# Editing a nanobody against a PemK/MazF family toxin

The starting design was a 120-residue nanobody that placed all three CDR loops against a type II toxin-antitoxin PemK/MazF family toxin from Nocardioidaceae. All structures and binding effects described here were computed, and none was measured.

Target: MDQKAARTAATKAFKAGGMPLRKGHHRLGDPKRDDIVWYIDLRAQAAGPSAPLRFEIGCWVAALNHPEPEGGPVDCPLLLDRPVASTTPAEMGEEVGELVGLVGDLDSVAALREALAEGALGRPLVDQSLRTLLDE

Starting design: EVQLVESGGGLVQPGGSLTLSCAASGSFYSILLMAWYRQAPGKKRELVAEIRNDGSTNYMDSVKGRFTISRDNAKNSVYLQMNSLRAEDTAVYYCAARIKFEGGIIERHWGQGTLVTVSS

Folding the sequences together gives this model.
């Protein structure tokens, strides 16, 4: 599956799952009113149409009073990568659907804390301020 | 341990140009992103431009086509070329970086700010 086909399938699936592009990032939630907002980008490891793809996933947390993450996931206090496993557009649709379902359930600090404790998010990079909040 | 040192601010006439520079130094694993923010008196600090380690960029709408952000990864430095300056560009400009440390820790670090004044 070439990168263009992968991106087309992913964009369609994100939109169908309630994460349309907002200022260049797939967003779930609204930083002006929600406690938790998720951002997902589909990024290539290198230049070229066959470069491996990864999901870059970020969680913005209202309680930290950080600026809205204009750069998407990389600007979020929680950041993780997930390599794309899909080899077909249909597989991409399913993979994105599972990802949207995972982050969609994590809509509060309490839910986020539980997910991290259970290892549901693997080993994300975590801002010091978020780590402090989660340890409360 | 991490310092961001800015330079290049000053007084300039409308339509003029300036280049801002910022270098990161200290102990860290890597820099994920470098950025310029600005804050005018009585306004919130706002993102002007950012650049990732892979060279991809993002700009606020009002500066697109006039400002260019660039990065020298070997020097841990970021630059902002500002052209066609307007009075509304008057602000203190802050360098920022999203920095990765050992142990899965990330932080945002800020420079001290450099004043840009656009005035006749």
């Amino acid at each position: 599956m070439d990168q263009k086909a992968a991106r087309t399938a992913a964009t369609k699936a994100f939109k169908a799952g309630g994460m349309p592009l907002r200022k260049g990032h797939h967003r779930l939630g609204d930083p002006k009113r929600d406690d938790i907002v998720w951002y997902i980008d589909l990024r290539a490891q290198a230049a070229g149409p066959s470069a491996p793809l990864r999901f870059e996933i970020g969680c913005w947390v209202a309680a930290l009073n950080h600026p809205e993450p204009e750069g998407g996931p990389v600007d979020c206090p929680l950041l993780l990568d997930r390599p794309v496993a899909s080899t077909t557009p249909a597989e991409m649709g399913e993979e994105v659907g599972e990802l949207v379902g995972l982050v969609g359930d994590l809509d509060s600090v309490a839910a986020l804390r539980e997910a991290l404790a259970e290892g549901a998010l693997g080993r994300p990079l975590v801002d010091q301020s978020l780590r402090t909040l989660l340890d409360e | 341990e991490v310092q961001l040192v800015e330079s290049g601010g000053g007084l300039v006439q409308p339509g003029g140009s300036l280049t801002l520079s910022c270098a990161a130094s200290g102990s860290f694993y890597s820099i994920l992103l470098m950025a310029w923010y600005r804050q005018a008196p009585g306004k919130k600090r706002e993102l002007v431009a950012e650049i990732r380690n892979d060279g991809s960029t993002n700009y606020m709408d009002s500066v697109k086509g006039r400002f260019t952000i660039s990065r020298d990864n070997a020097k841990n430095s970021v630059y902002l070329q500002m052209n066609s300056l307007r009075a509304e560009d008057t602000a203190v400009y802050y360098c920022a970086a999203r920095i990765k440390f050992e142990g899965g820790i990330i932080e945002r670090h800020w420079g001290q700010g450099t004043l840009v004044t656009v005035s006749s």

Numbering is sequential along each chain and follows no antibody scheme. In CDR1, Leu32 and Leu33 rested on the target's helical Val74, while framework Leu47 met target Glu70. In CDR2, Asp54 and Ser56 engaged target Arg43, and Arg52 paired with target Glu56. CDR3 ran alongside a target loop, with Gly104 and Ile106 making backbone hydrogen bonds to its Val126. Binder Arg98 and Arg108 formed salt bridges with target Asp127 and Asp75, respectively.

## Mutant 1

Asparagine 58 to histidine, lysine 100 to methionine and isoleucine 106 to lysine decreased predicted affinity relative to the start. Lys106 gained a salt bridge to target Asp127 and bonded to the target's Cys76 backbone, but binder Arg98 lost its own bond there, suggesting competition between the two cations. Met100 still lay against target Leu125, and position 58 remained unengaged.

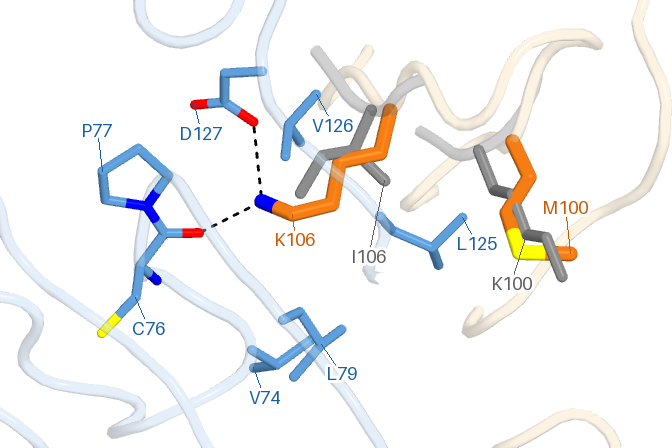
Edits to Lys106 and Met100 near target Cys76, Leu125 and Asp127, with old side chains gray, new ones orange and target residues blue. Each close-up shows one of several predicted models, with close polar atoms joined by dashes; the text counts only contacts that most of the models share.

## Mutant 2

With leucine 32 to methionine, glutamate 50 to asparagine and arginine 52 to glutamine, predicted affinity fell sharply. No reliable pose emerged. Losing Arg52's salt bridge may have outweighed any relief of repulsion between binder Glu50 and target Asp75.

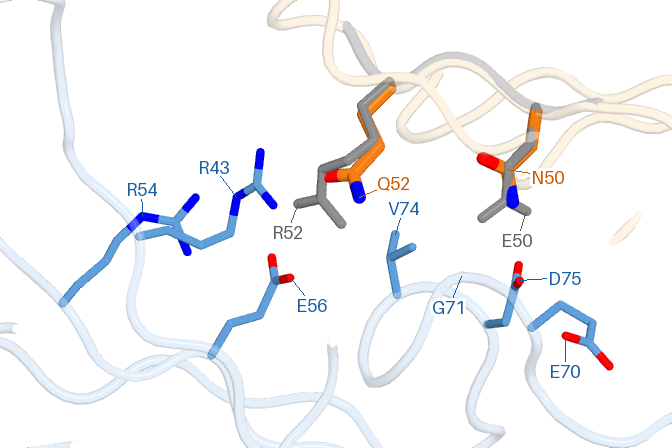
Edits to Gln52 and Asn50, with target Glu56 and Asp75.

## Mutant 3

Leucine 32 to valine, leucine 33 to lysine and isoleucine 106 to glutamine were combined, and the modelled interface deteriorated greatly. The binder's placement became uncertain, possibly because hydrophobic packing was disturbed at both target Val74 and Leu125.

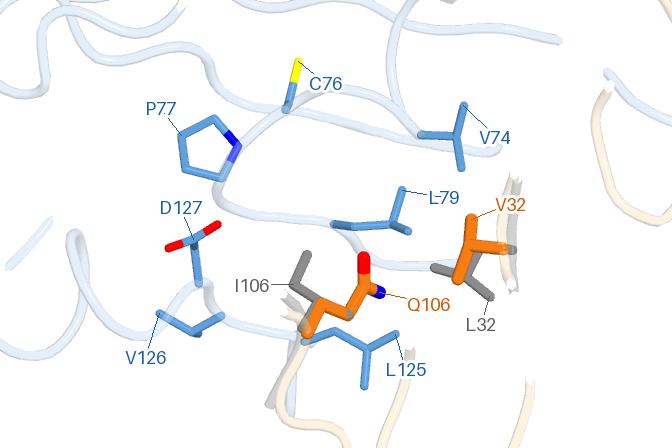
Edits to Gln106 and Val32, with target Val74 and Leu125.

## Mutant 4

After arginine 98 to lysine and isoleucine 106 to leucine, predicted affinity fell. Lys98 preserved hydrogen bonds to the target's Val74 and Cys76 backbone but lost the Asp127 salt bridge. Arginine's broader guanidinium group may serve all three partners better, although binder Gly104 also lost its backbone bond.

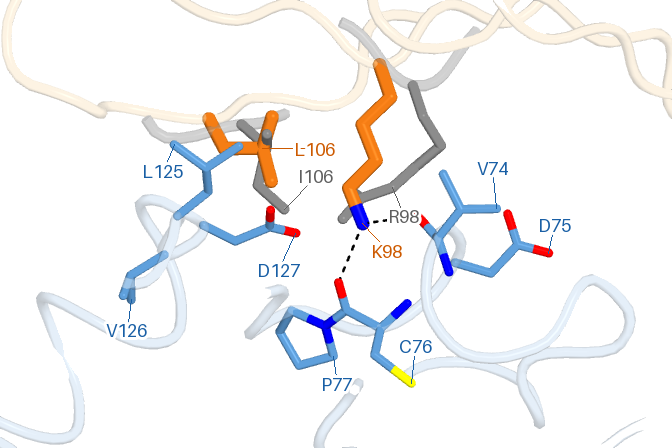
Edits to Leu106 and Lys98, with target Val74, Cys76 and Asp127.

## Mutant 5

This mutant carried arginine 52 to aspartate, arginine 98 to isoleucine, isoleucine 106 to valine and arginine 108 to asparagine. Predicted affinity decreased steeply, leaving no dependable pose. Removing the partners of target Glu56, Asp127 and Asp75 together was a plausible cause.

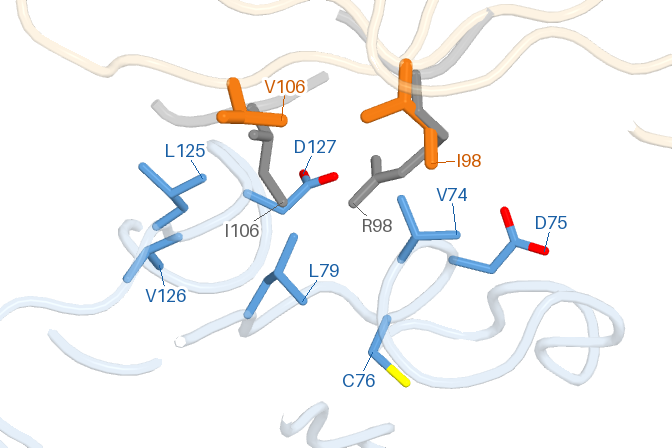
Edits to Val106 and Ile98, with target Val126 and Asp127.

## Mutant 6

Arginine 52 to lysine and isoleucine 105 to valine produced a large fall in predicted affinity. The binder could not be placed reliably. Since Ile105 had only grazed the target, the likelier cause lay at position 52, where positive charge alone may not replace arginine's reach and shape.

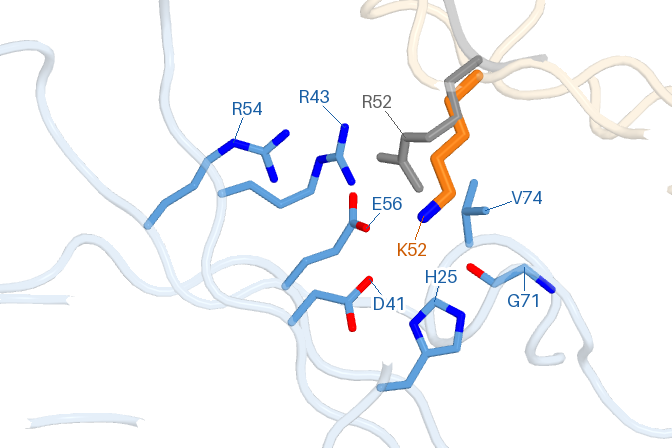
The edit to Lys52, with target Arg43, Glu56 and Val74.

## Mutant 7

The edits were arginine 52 to isoleucine, serine 56 to alanine, isoleucine 105 to tryptophan and glutamate 107 to histidine. The modelled interface deteriorated severely, and its geometry was unresolved. Ile52 and Ala56 could not reproduce the polar bonds to target Glu56 and Arg43, which probably contributed.

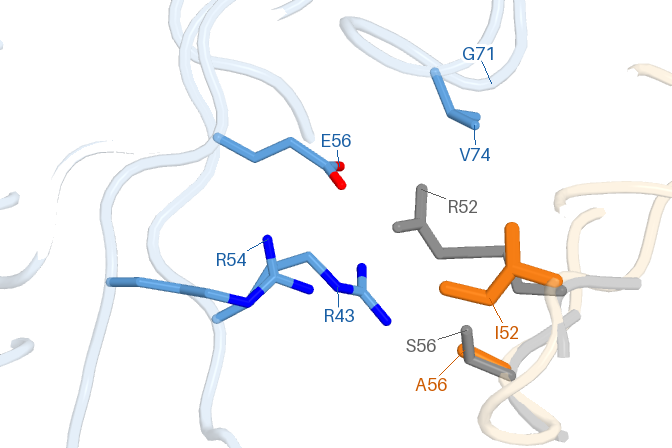
Edits to Ile52 and Ala56, with target Arg43 and Glu56.

## Mutant 8

Aspartate 54 to glutamate accompanied arginine 98 to tyrosine, isoleucine 105 to methionine and isoleucine 106 to histidine. Predicted affinity fell far below that of the current lead, still the starting design. Without a trustworthy pose, loss of Arg98's polar network remained only one possible explanation.

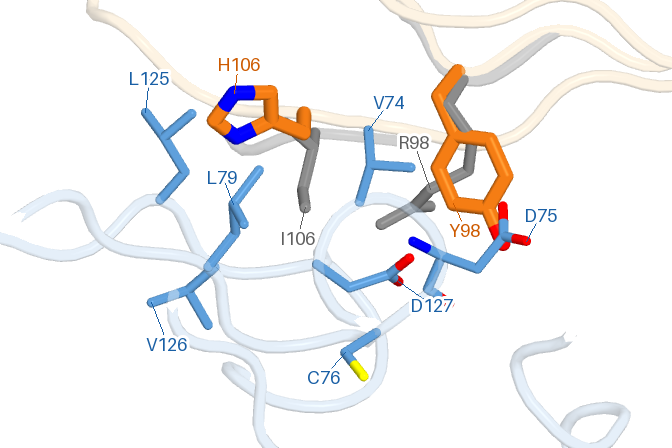
Edits to His106 and Tyr98, with target Cys76 and Asp127.

## Mutant 9

With glutamate 107 to phenylalanine and arginine 108 to tryptophan, predicted affinity rose, and this mutant became the current lead. Trp108 packed against target Asp75 in place of the salt bridge, while position 107 stayed peripheral. Target Gln128 gained packing from binder Ile105 and a backbone bond from Ile106. Aromatic packing or removal of a negative charge near target Asp127 could have helped, but neither was isolated.

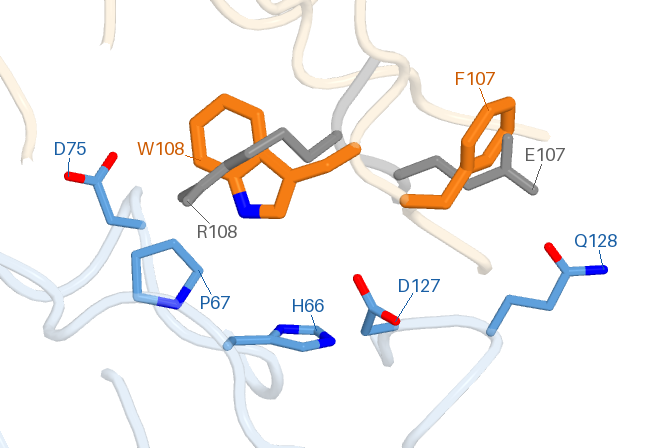
Edits to Trp108 and Phe107, with target Asp75 and Gln128.

## Mutant 10

Serine 56 to aspartate, lysine 100 to tyrosine and isoleucine 106 to leucine decreased predicted affinity. Asp56 gained a salt bridge to target Arg43, and Tyr100 stayed against target Leu125. Leu106 kept its backbone bonds but lost packing against target Val126 and Asp127, perhaps offsetting the gain.

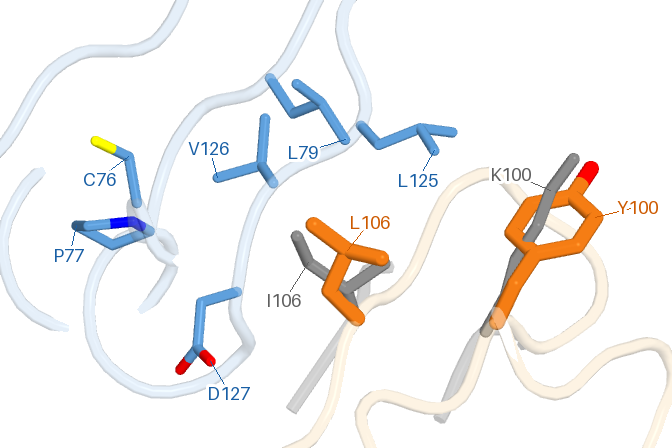
Edits to Leu106 and Tyr100, with target Leu125, Val126 and Asp127.

## Mutant 11

Following arginine 98 to asparagine, glycine 104 to valine and isoleucine 106 to phenylalanine, the modelled interface deteriorated drastically. No credible pose remained. All three original residues had held the target's Leu125–Asp127 loop, so lost charge and added bulk may both have interfered.

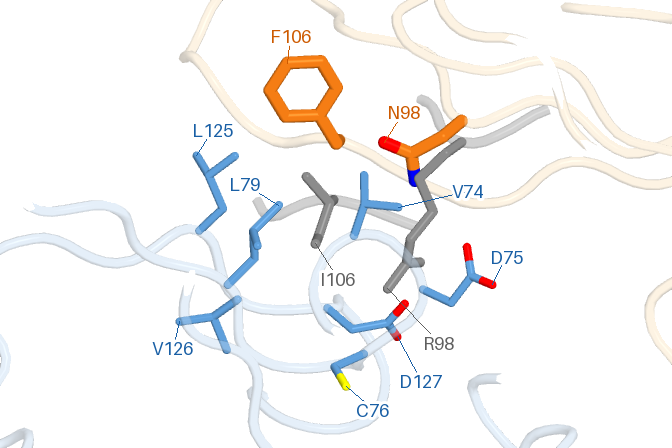
Edits to Phe106 and Asn98, with target Val126 and Asp127.

## Mutant 12

Leucine 33 to phenylalanine was paired with phenylalanine 107 to valine, and predicted affinity fell substantially. Position 33 exchanged target Val74 for Leu79, binder Leu47 left target Glu70, and Val107 made little contact. The larger ring at 33 may have shifted the binder's seating.

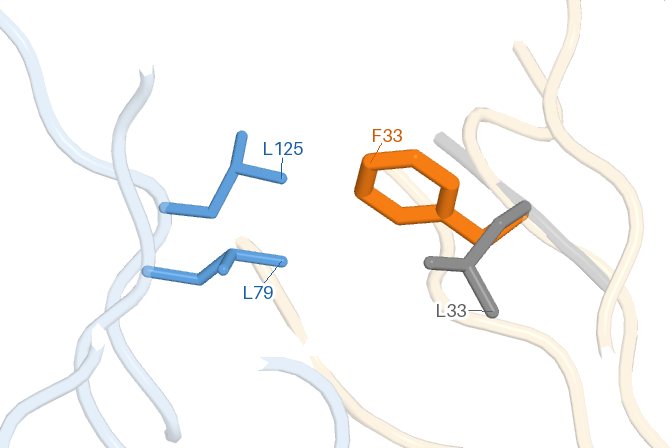
The edit to Phe33, with target Leu79 and Leu125.

## Mutant 13

Leucine 33 to lysine, asparagine 53 to aspartate and isoleucine 106 to leucine increased predicted affinity, and all three were carried forward. Lys33 formed a salt bridge with target Asp75, while binder Leu32 covered Val74. Leu106 added packing against target Leu79 but lost the Gln128 backbone bond, and Asp53 made no stable contact.

Lys33 may have supplied the countercharge removed with Arg108, which had still been present in mutant 3. Leu106 had appeared in two poorer mutants, so any benefit from it probably depended on context.

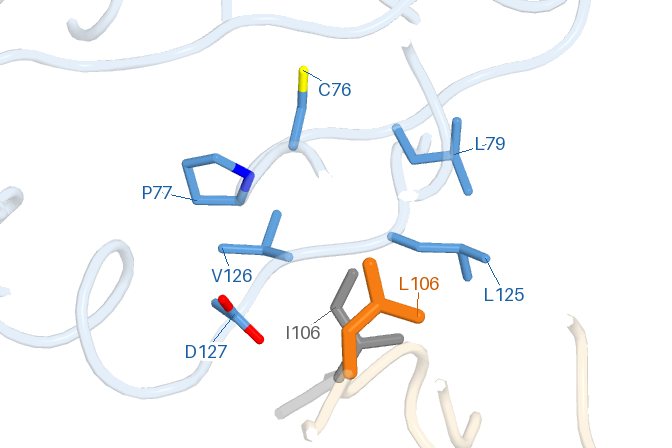
The edit to Leu106, with target Leu79, Leu125 and Val126.

## Mutant 14

This mutant combined serine 56 to aspartate, lysine 100 to tyrosine, glycine 103 to aspartate and phenylalanine 107 to glutamate. The modelled interface improved, making it the current lead. Asp56 replaced a hydrogen bond to target Arg43 with a salt bridge, and Tyr100 maintained contact with target Leu125. Asp103 and Glu107 only brushed the target, while Lys33 and Ile105 gained packing against target Val74 and Gln128, respectively.

Added acids may suit the nearby target arginines. However, Asp56 and Tyr100 had also appeared in mutant 10, and no single edit could be credited.

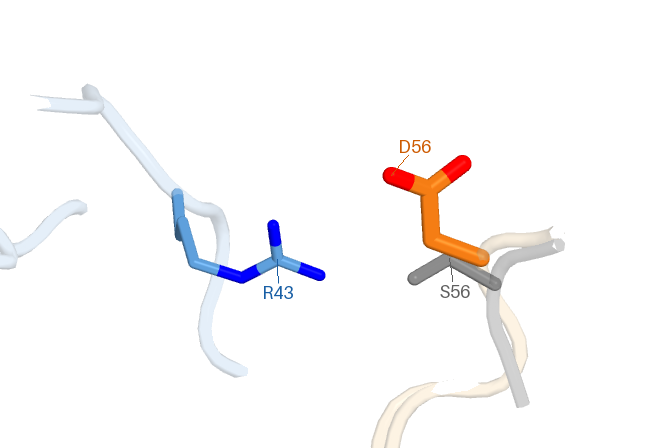
The edit to Asp56, with target Arg43.

## Mutant 15

Aspartate 54 to glutamine and glycine 104 to aspartate left predicted affinity essentially unchanged, and neither was kept. Gln54 gave up the salt bridge to target Arg43, but binder Asp53 took it over, apparently compensating. Asp104 retained its backbone bond and paired with target Arg123, without evident net benefit.

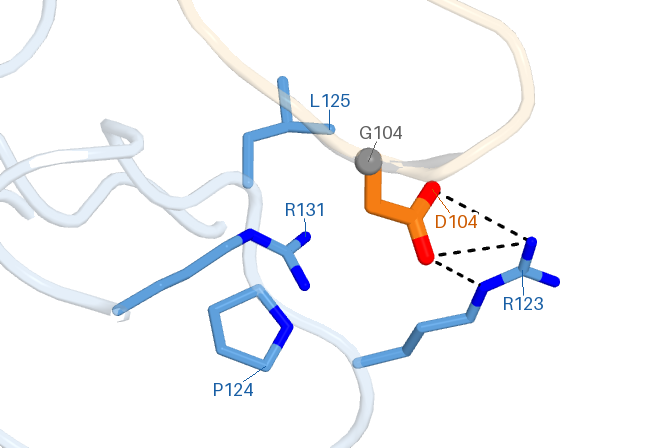
The edit to Asp104, with target Arg123, Leu125 and Arg131.

## Mutant 16

With arginine 52 to tyrosine, tyrosine 100 to methionine and leucine 106 to phenylalanine, predicted affinity decreased greatly. The pose was unreliable. Tyr52 lacked the charge to pair with target Glu56, and Phe106 may have crowded the space by target Leu79.

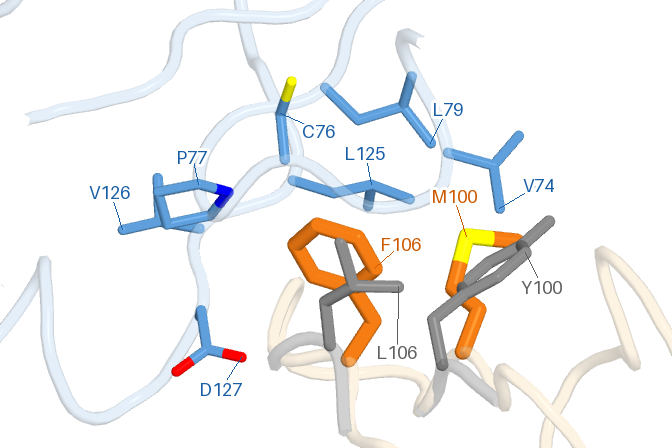
Edits to Phe106 and Met100, with target Leu79 and Leu125.

## Mutant 17

Lysine 33 to arginine came with arginine 52 to isoleucine, aspartate 54 to phenylalanine and tyrosine 100 to phenylalanine. Predicted affinity fell steeply, and no convincing placement emerged. Replacing two charged CDR2 residues with hydrophobic ones probably removed the fit to target Glu56 and Arg43.

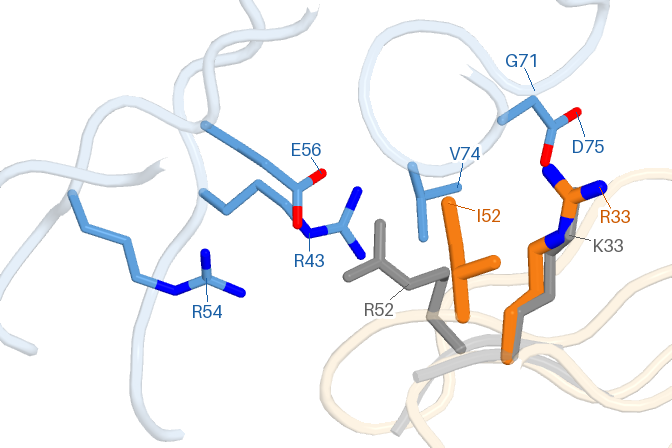
Edits to Ile52 and Arg33, with target Arg43, Glu56 and Asp75.

## The resulting design and the target's preferences

Mutant 14 was the best design overall, with a confidently modelled interface and predicted affinity far above the start. It carried Lys33, Asp53, Asp56, Tyr100, Asp103, Leu106 and Trp108, with position 107 restored to glutamate.

Final design: EVQLVESGGGLVQPGGSLTLSCAASGSFYSILKMAWYRQAPGKKRELVAEIRDDGDTNYMDSVKGRFTISRDNAKNSVYLQMNSLRAEDTAVYYCAARIYFEDGILEWHWGQGTLVTVSS

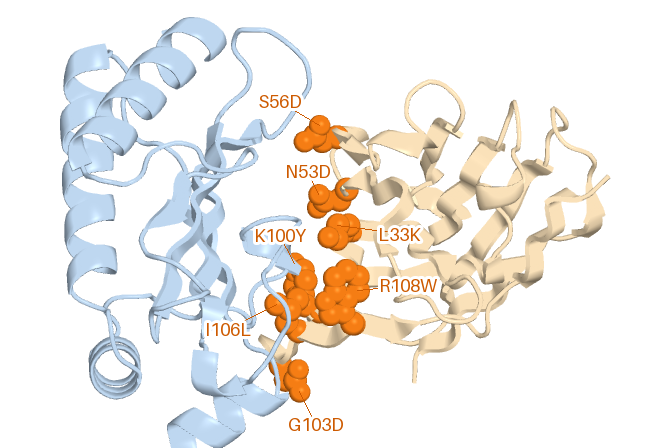
The final complex, with the target pale blue, the binder pale orange and side chains differing from the start as orange spheres.

The predictions favored arginine at binder positions 52 and 98, facing target Glu56 and Asp127. Every mutant replacing either fared worse, even with lysine, although other edits always accompanied the change. They also favored a combination of acidic CDR2 side chains near target Arg43, with lysine at 33 and tryptophan at 108 around target Asp75.

Along CDR3, the preferred designs kept backbone pairing with target Val126, a side chain at 100 able to lie against target Leu125, and isoleucine or leucine at 106. Beyond losing either arginine, the choices to avoid, on the evidence of combined edits, were a bulky ring at 33 and polar or aromatic side chains at 106.